# A nanobody against ENPP4, mutant by mutant

The starting design is a nanobody that sits against the human ectoenzyme ENPP4 through its CDR3, its CDR2 and part of its framework.

Target sequence: LPPKLLLVSFDGFRADYLKNYEFPHLQNFIKEGVLVEHVKNVFITKTFPNHYSIVTGLYEESHGIVANSMYDAVTKKHFSDSNDKDPFWWNEAVPIWVTNQLQENRSSAAAMWPGTDVPIHDTISSYFMNYNSSVSFEERLNNITMWLNNSNPPVTFATLYWEEPDASGHKYGPEDKENMSRVLKKIDDLIGDLVQRLKMLGLWENLNVIITSDHGMTQCSQDRLINLDSCIDHSYYTLIDLSPVAAILPKINRTEVYNKLKNCSPHMNVYLKEDIPNRFYYQHNDRIQPIILVADEGWTIVLNESSQKLGDHGYDNSLPSMHPFLAAHGPAFHKGYKHSTINIVDIYPMMCHILGLKPHPNNGTFGHTKCLLVDQWCI

Starting nanobody: EVQLVESGGGLVQPGGSLRLSCAASGFTFDDYAMSWVRQAPGKGLEWVATIWQSGSEKYYVDSVKGRFTISRDNAKKSLYLQMNSLRAEDTAVYYCARESWNWQKGFSYDHRGQGTLVTVSS

Predicted complex (target, then binder):
Amino acid sequence: LPPKLLLVSFDGFRADYLKNYEFPHLQNFIKEGVLVEHVKNVFITKTFPNHYSIVTGLYEESHGIVANSMYDAVTKKHFSDSNDKDPFWWNEAVPIWVTNQLQENRSSAAAMWPGTDVPIHDTISSYFMNYNSSVSFEERLNNITMWLNNSNPPVTFATLYWEEPDASGHKYGPEDKENMSRVLKKIDDLIGDLVQRLKMLGLWENLNVIITSDHGMTQCSQDRLINLDSCIDHSYYTLIDLSPVAAILPKINRTEVYNKLKNCSPHMNVYLKEDIPNRFYYQHNDRIQPIILVADEGWTIVLNESSQKLGDHGYDNSLPSMHPFLAAHGPAFHKGYKHSTINIVDIYPMMCHILGLKPHPNNGTFGHTKCLLVDQWCI
Amino acid sequence: EVQLVESGGGLVQPGGSLRLSCAASGFTFDDYAMSWVRQAPGKGLEWVATIWQSGSEKYYVDSVKGRFTISRDNAKKSLYLQMNSLRAEDTAVYYCARESWNWQKGFSYDHRGQGTLVTVSS
């Protein structure tokens, strides 16, 4: 039988939550599998870009999903609620579920991973749920396990996405130990439910499972606001994205807009596109705007309004608070092995190896993850 | 049309109590988590409390824990905030807000009412 892989994301699961809170079910999962304590994600540290980086192995400039809100200057299209399923946005890369299901006798299934309800390169996941945040984890789990068990051709790659702890991290902030402890306990219970369901259905022994996340979360405050309206008139630019990385499309001379912004706040870096630090790998795509503003950790860019959020993400990807973790269990993985760090783009070539797929050109390094795998020499 | 109408605000002495209500219409109330947010004079919006769809999960900001209780009645499409042991710093306009989470835009309050003023003063 072909190898099978379930990729699970709990959105906004900061790596150090594992050390600061109790996870009996996740710790049992890790004990019998592998842990990567620290995953360095891609800039900007937002949901859509990082989920697409996991499944393509590409930096954002290469896969074209450069933010949760985007503008394409060539086509004049805006990436928004009303057209986030337009294949145009997603077609700059080939995600692993497309490659997987184009193999003979294989299919792919998705319980709400970003992009899986879009026909990318005229190919949509063989089985999928349209995104709907109201659908319970139990229903998502029911669908994904039914597809893993009962499909012809067999489902060999499956995804499962859950909105927490991201949603609660935004509301309460990661420093609210009481509220976050209750939220994280419920997530651990969901992990317990997942493992128990896989065991009851006879899937556990022969299914590889990766549990990971796209980014972390940092504490915000009403005392840490950057008011753009106090620095520049709205009429001088079109705002494509606001915080913590603002994307600015000038309506007047770009240098004039830059000069109005450059001294706006000591807690914000202002970059012309060509001056964006090379370490971000965030420059070579027409969807990256001519000026970006990058707030310091914990600072919020606003338009003369207060912020409702007590936590946020999207900041510099060198910040430990922005980094998720990765745990994995299954026949491809060692038992009881802990690894310190990988890059989020490294996950893609590892998954391709597990599934016996040829990876598309990507930015990941298979050598970074080979020590997790039983079939590799770890030197 | 989604409507949220708050009531129950007023003037109260420190240590007193008030109960805020929010009447919801124009949507399937049971499908949404609901929050109270407040805005003190000259300050930004502050999240106060959240209650999930069934009413079984309740969350509070640290400054109100043990003093405020959020509740909902899905049959009446109503949200409530019981505020006890009120303090001067609780003075604010209180808004009923419908939570929305969109994996593209993240968390937000997509609708809120006009608010009800609570003044805590001797």

Numbering runs sequentially along each chain and follows no antibody scheme. CDR3 lies between the target's F48, the loops around it and the helix running from D166 to Y172. CDR2 faces the target helix bearing R182 and K186, while framework residues meet target Y172, E178 and Q308. All structures and binding effects here come from computation, with no experimental measurement.

## W to S at position 101

Mutating W to S at position 101, in CDR3, is predicted to make the nanobody bind worse. The tryptophan rests against target E163 and A167 and hydrogen bonds to D166. With serine, the model cannot place the nanobody reliably, so the new contacts are unknown, but such a short side chain probably cannot cover that surface. The starting design remains the running best.

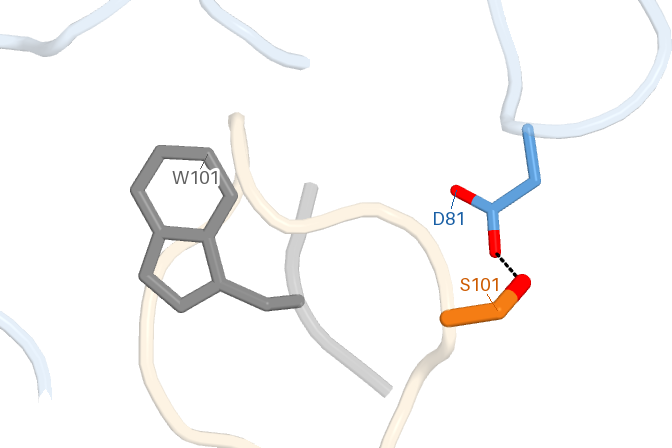
W to S at position 101, with the old binder laid onto the new pose, the old side chain in gray, the new in orange and target D81 in blue. The close-ups each come from a single predicted structure, whose polar contacts are dashed; a bond that most other predictions lack is treated as absent in the text.

## W to V at position 103

The mutant with W to V at position 103 is less likely to bind, by the model. This CDR3 tryptophan nestles among target F48, M112, W113, P114, Y131 and Y161, a largely aromatic pocket. The valine mutant's placement is uncertain. Valine is hydrophobic too, but presumably too small to fill the space, and W103 stays.

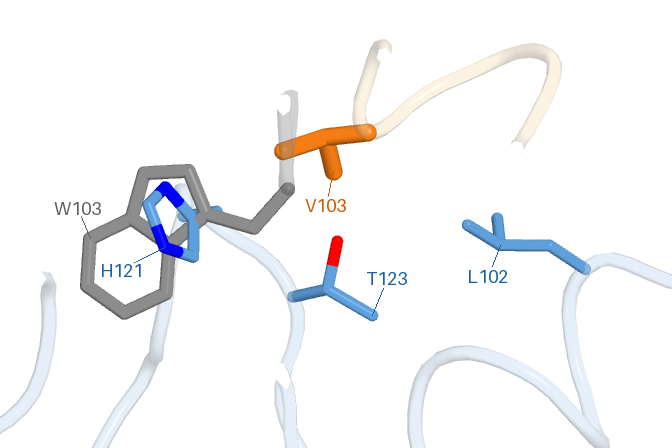
W to V at position 103, with the old binder laid onto the new pose and target L102, H121 and T123 drawn.

## W to Y at position 101

With W to Y at position 101, the modelled interaction gets much stronger. Tyrosine keeps the contacts with target E163 and A167 and the hydrogen bond to D166. It also leans against D166 and makes a backbone hydrogen bond to target S133, while nanobody W103 gains one to target Y131. The smaller ring may let the loop settle better while still covering a surface that serine cannot. This becomes the running best.

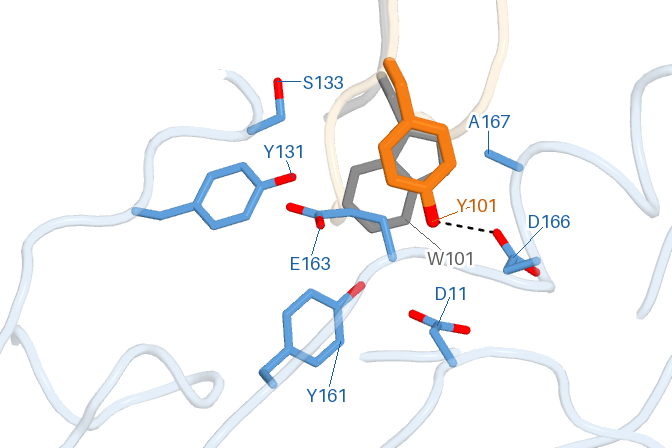
W to Y at position 101, among target D11, Y131, S133, Y161, E163, D166 and A167.

## Q to L at position 104

Changing Q to L at position 104, in CDR3, leaves predicted binding about the same. Leucine still lies against target F48, N68, F79 and D81, and trades S80 for D84. The glutamine's hydrogen bond to the N68 backbone goes, but the bond from the nanobody's own backbone to N68 survives. The side-chain amide therefore looks dispensable, though Q104 is retained.

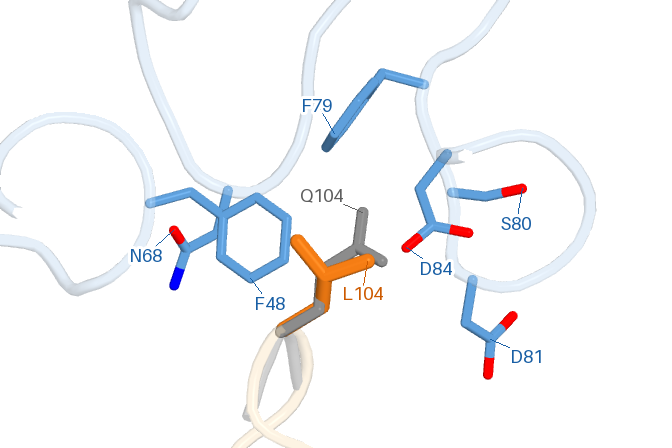
Q to L at position 104, with target F48, N68, F79, S80, D81 and D84.

## E to Y at position 57

The CDR2 mutation E to Y at position 57 is expected to hurt badly. Glutamate forms salt bridges with target R182 and K186, whereas tyrosine only rests against K186. Backbone hydrogen bonds from nanobody K58 and Y60 to target R182 and N179 also disappear, and new CDR3 bonds around target S82 do not compensate. The negative charge probably holds CDR2 against this basic stretch of helix, so E57 stays.

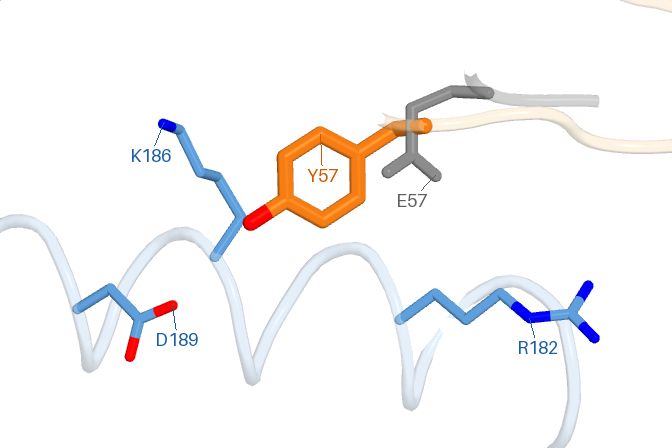
E to Y at position 57, beside target R182, K186 and D189.

## K to H at position 105

The mutant with K to H at position 105, in CDR3, is predicted to bind about as well as the running best. Lysine lies against target D81 and forms a salt bridge with it, while histidine offers a hydrogen bond instead. That polar contact seems an adequate substitute, but the mutation is not carried forward.

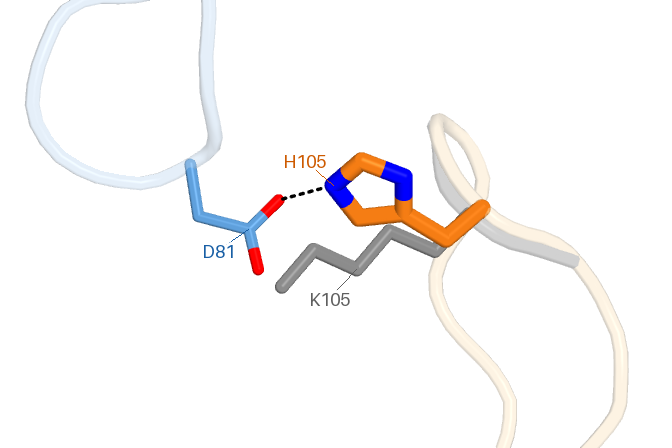
K to H at position 105, next to target D81.

## K to R at position 105

Mutating K to R at position 105 is expected to help slightly. Arginine preserves the salt bridge to target D81. Its guanidinium group may meet the carboxylate at a better angle, although no added contact explains the small gain. R105 joins Y101 in the running best.

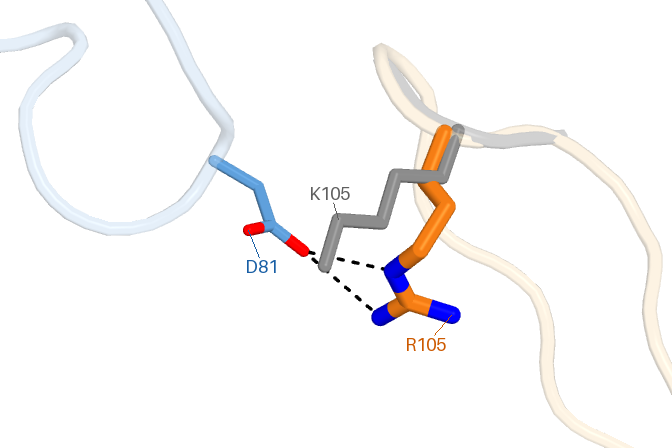
K to R at position 105, next to target D81.

## Y to D at position 101

With Y to D at position 101, the nanobody is far less likely to bind, by the model. Tyrosine's contacts with target E163, D166 and A167 vanish, the aspartate only grazes S133, and the nanobody adopts a different pose. The likely cause is the loss of the ring, compounded by a negative charge facing an acidic patch. Y101 is kept.

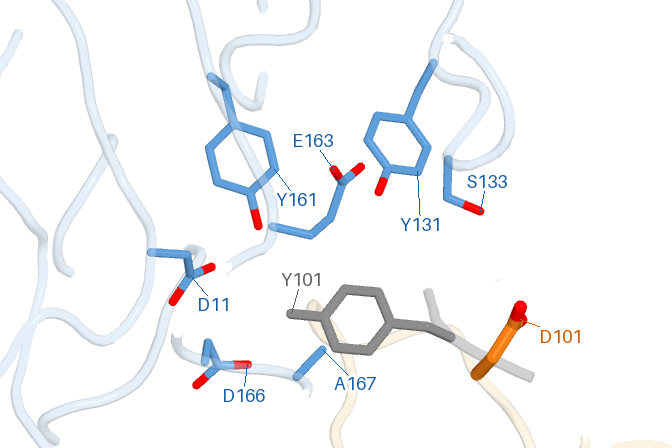
Y to D at position 101, with target D11, Y131, S133, Y161, E163, D166 and A167.

## T to Q at position 50

Changing T to Q at position 50, in CDR2, makes little difference to the modelled interaction. Threonine touches target K171, and glutamine keeps that contact while reaching Y172 and hydrogen bonding to it. Elsewhere, hydrogen bonds appear and some packing is lost, including that of nanobody E99 against target K171. These changes may cancel out, and the running best is unchanged.

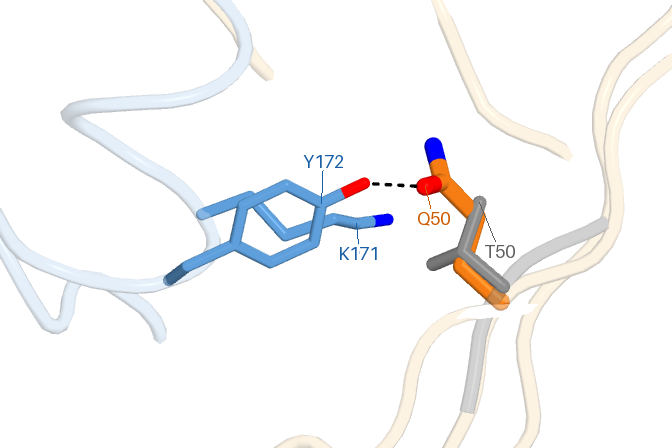
T to Q at position 50, beside target K171 and Y172.

## T to I at position 50

The mutant with T to I at position 50 is predicted to bind far worse. Threonine sits against target K171, but with isoleucine the model finds no trustworthy arrangement from which to read contacts. A bulkier, wholly nonpolar group may be poorly tolerated beside the lysine's charge. The mutation is dropped.

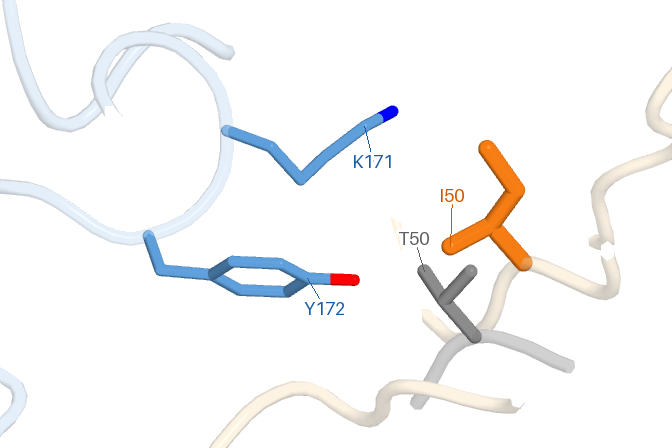
T to I at position 50, with target K171 and Y172.

## T to D at position 50

With T to D at position 50, the modelled interaction gets stronger. Where threonine simply touches target K171, aspartate forms a salt bridge with it, and also contacts and hydrogen bonds to Y172. Nanobody W52 gains its own hydrogen bond to target Y172. Since glutamine reaches that tyrosine without a predicted benefit, charge is the likeliest source of the gain. D50 enters the running best.

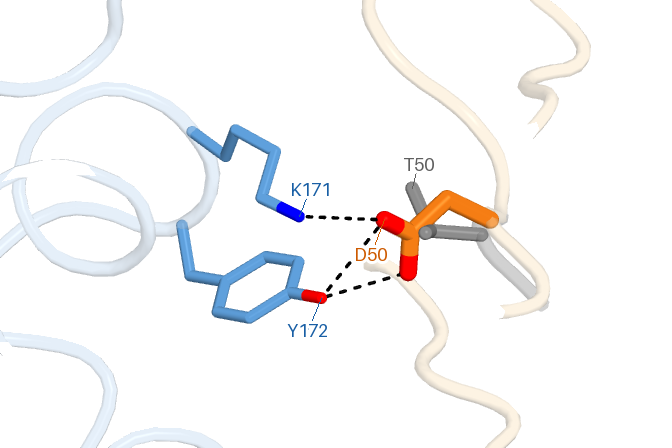
T to D at position 50, beside target K171 and Y172.

## E to D at position 99

The CDR3 mutation E to D at position 99 is expected neither to help nor to hurt. Both acids form a salt bridge with target K171, which suggests that side-chain length matters little as long as the carboxylate reaches. The running best keeps E99.

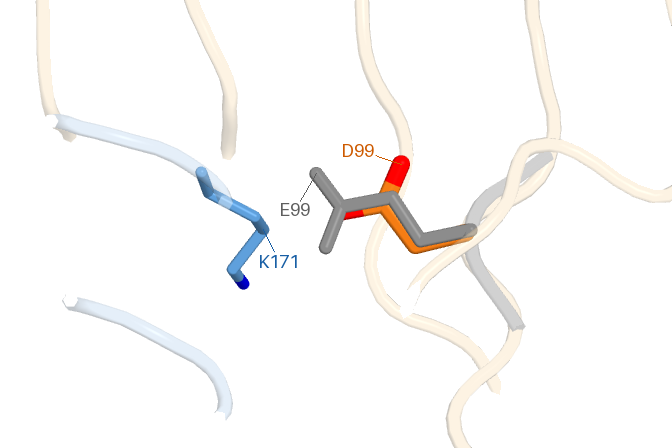
E to D at position 99, next to target K171.

## N to R at position 102

Mutating N to R at position 102, in CDR3, makes the modelled interaction much weaker. Asparagine only brushes target D81 and Y131. Arginine gains a salt bridge to D81, but nanobody W103 and Q104 lose their backbone hydrogen bonds to target Y131 and N68, respectively. Accommodating the long side chain may shift the loop, all to reach an aspartate that nanobody R105 already engages. N102 stays.

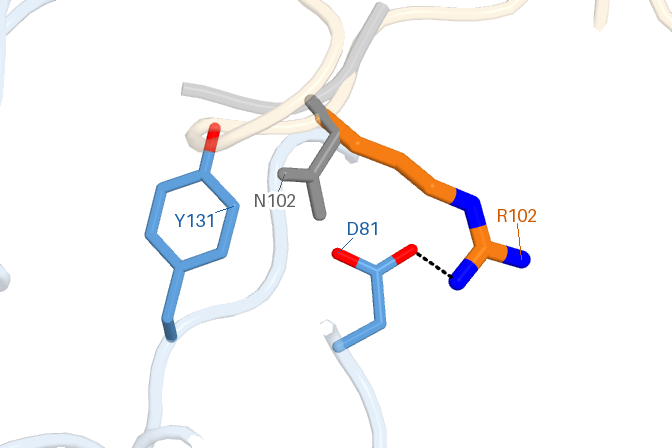
N to R at position 102, with target D81 and Y131.

## W to Y at position 52

The mutant with W to Y at position 52, in CDR2, is predicted to bind worse. Tryptophan hydrogen bonds to target Y172 and lies against K186, while tyrosine makes only glancing contact with K171, Y172 and R182. Nanobody E57 and K58 also lose their hold on target R182. The larger indole seems to span the gap between the helices and steady CDR2, so W52 is kept.

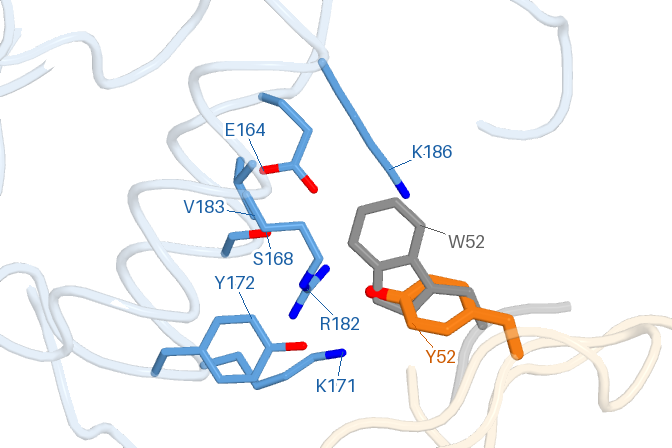
W to Y at position 52, among target E164, S168, K171, Y172, R182, V183 and K186.

## The best design and what ENPP4 wants

The best design overall carries T to D at position 50, W to Y at position 101 and K to R at position 105. It is predicted to bind far better than the start, and its interface is modelled with confidence.

Final nanobody: EVQLVESGGGLVQPGGSLRLSCAASGFTFDDYAMSWVRQAPGKGLEWVADIWQSGSEKYYVDSVKGRFTISRDNAKKSLYLQMNSLRAEDTAVYYCARESYNWQRGFSYDHRGQGTLVTVSS

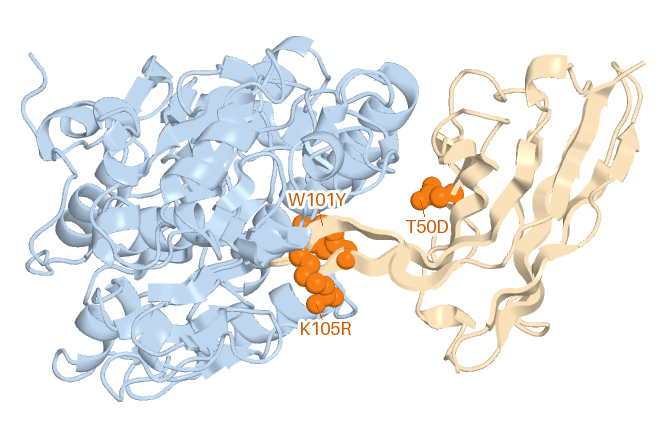
The whole final complex, with the target in pale blue, the nanobody in pale orange and the side chains that differ from the start as orange spheres.

The predictions favor aromatic side chains sized to their sites. On the nanobody, that means tryptophan at 103 for the pocket around target W113, tyrosine at 101 against target E163, D166 and A167, and tryptophan at 52 between target Y172 and K186.

They also favor acids facing the target's basic helix residues: aspartate at 50 and either acid at 99 for K171, and glutamate at 57 for R182 and K186. Nanobody positions 104 and 105 are more forgiving, with glutamine or leucine serving at the former and arginine only narrowly preferred at the latter, opposite target D81.

By the model, a binder should avoid small side chains at 101 and 103, especially aspartate at 101, along with isoleucine at 50 and tyrosine at 52 or 57. It should also avoid arginine at 102, where an extra salt bridge appears to cost CDR3 backbone hydrogen bonds that help seat it.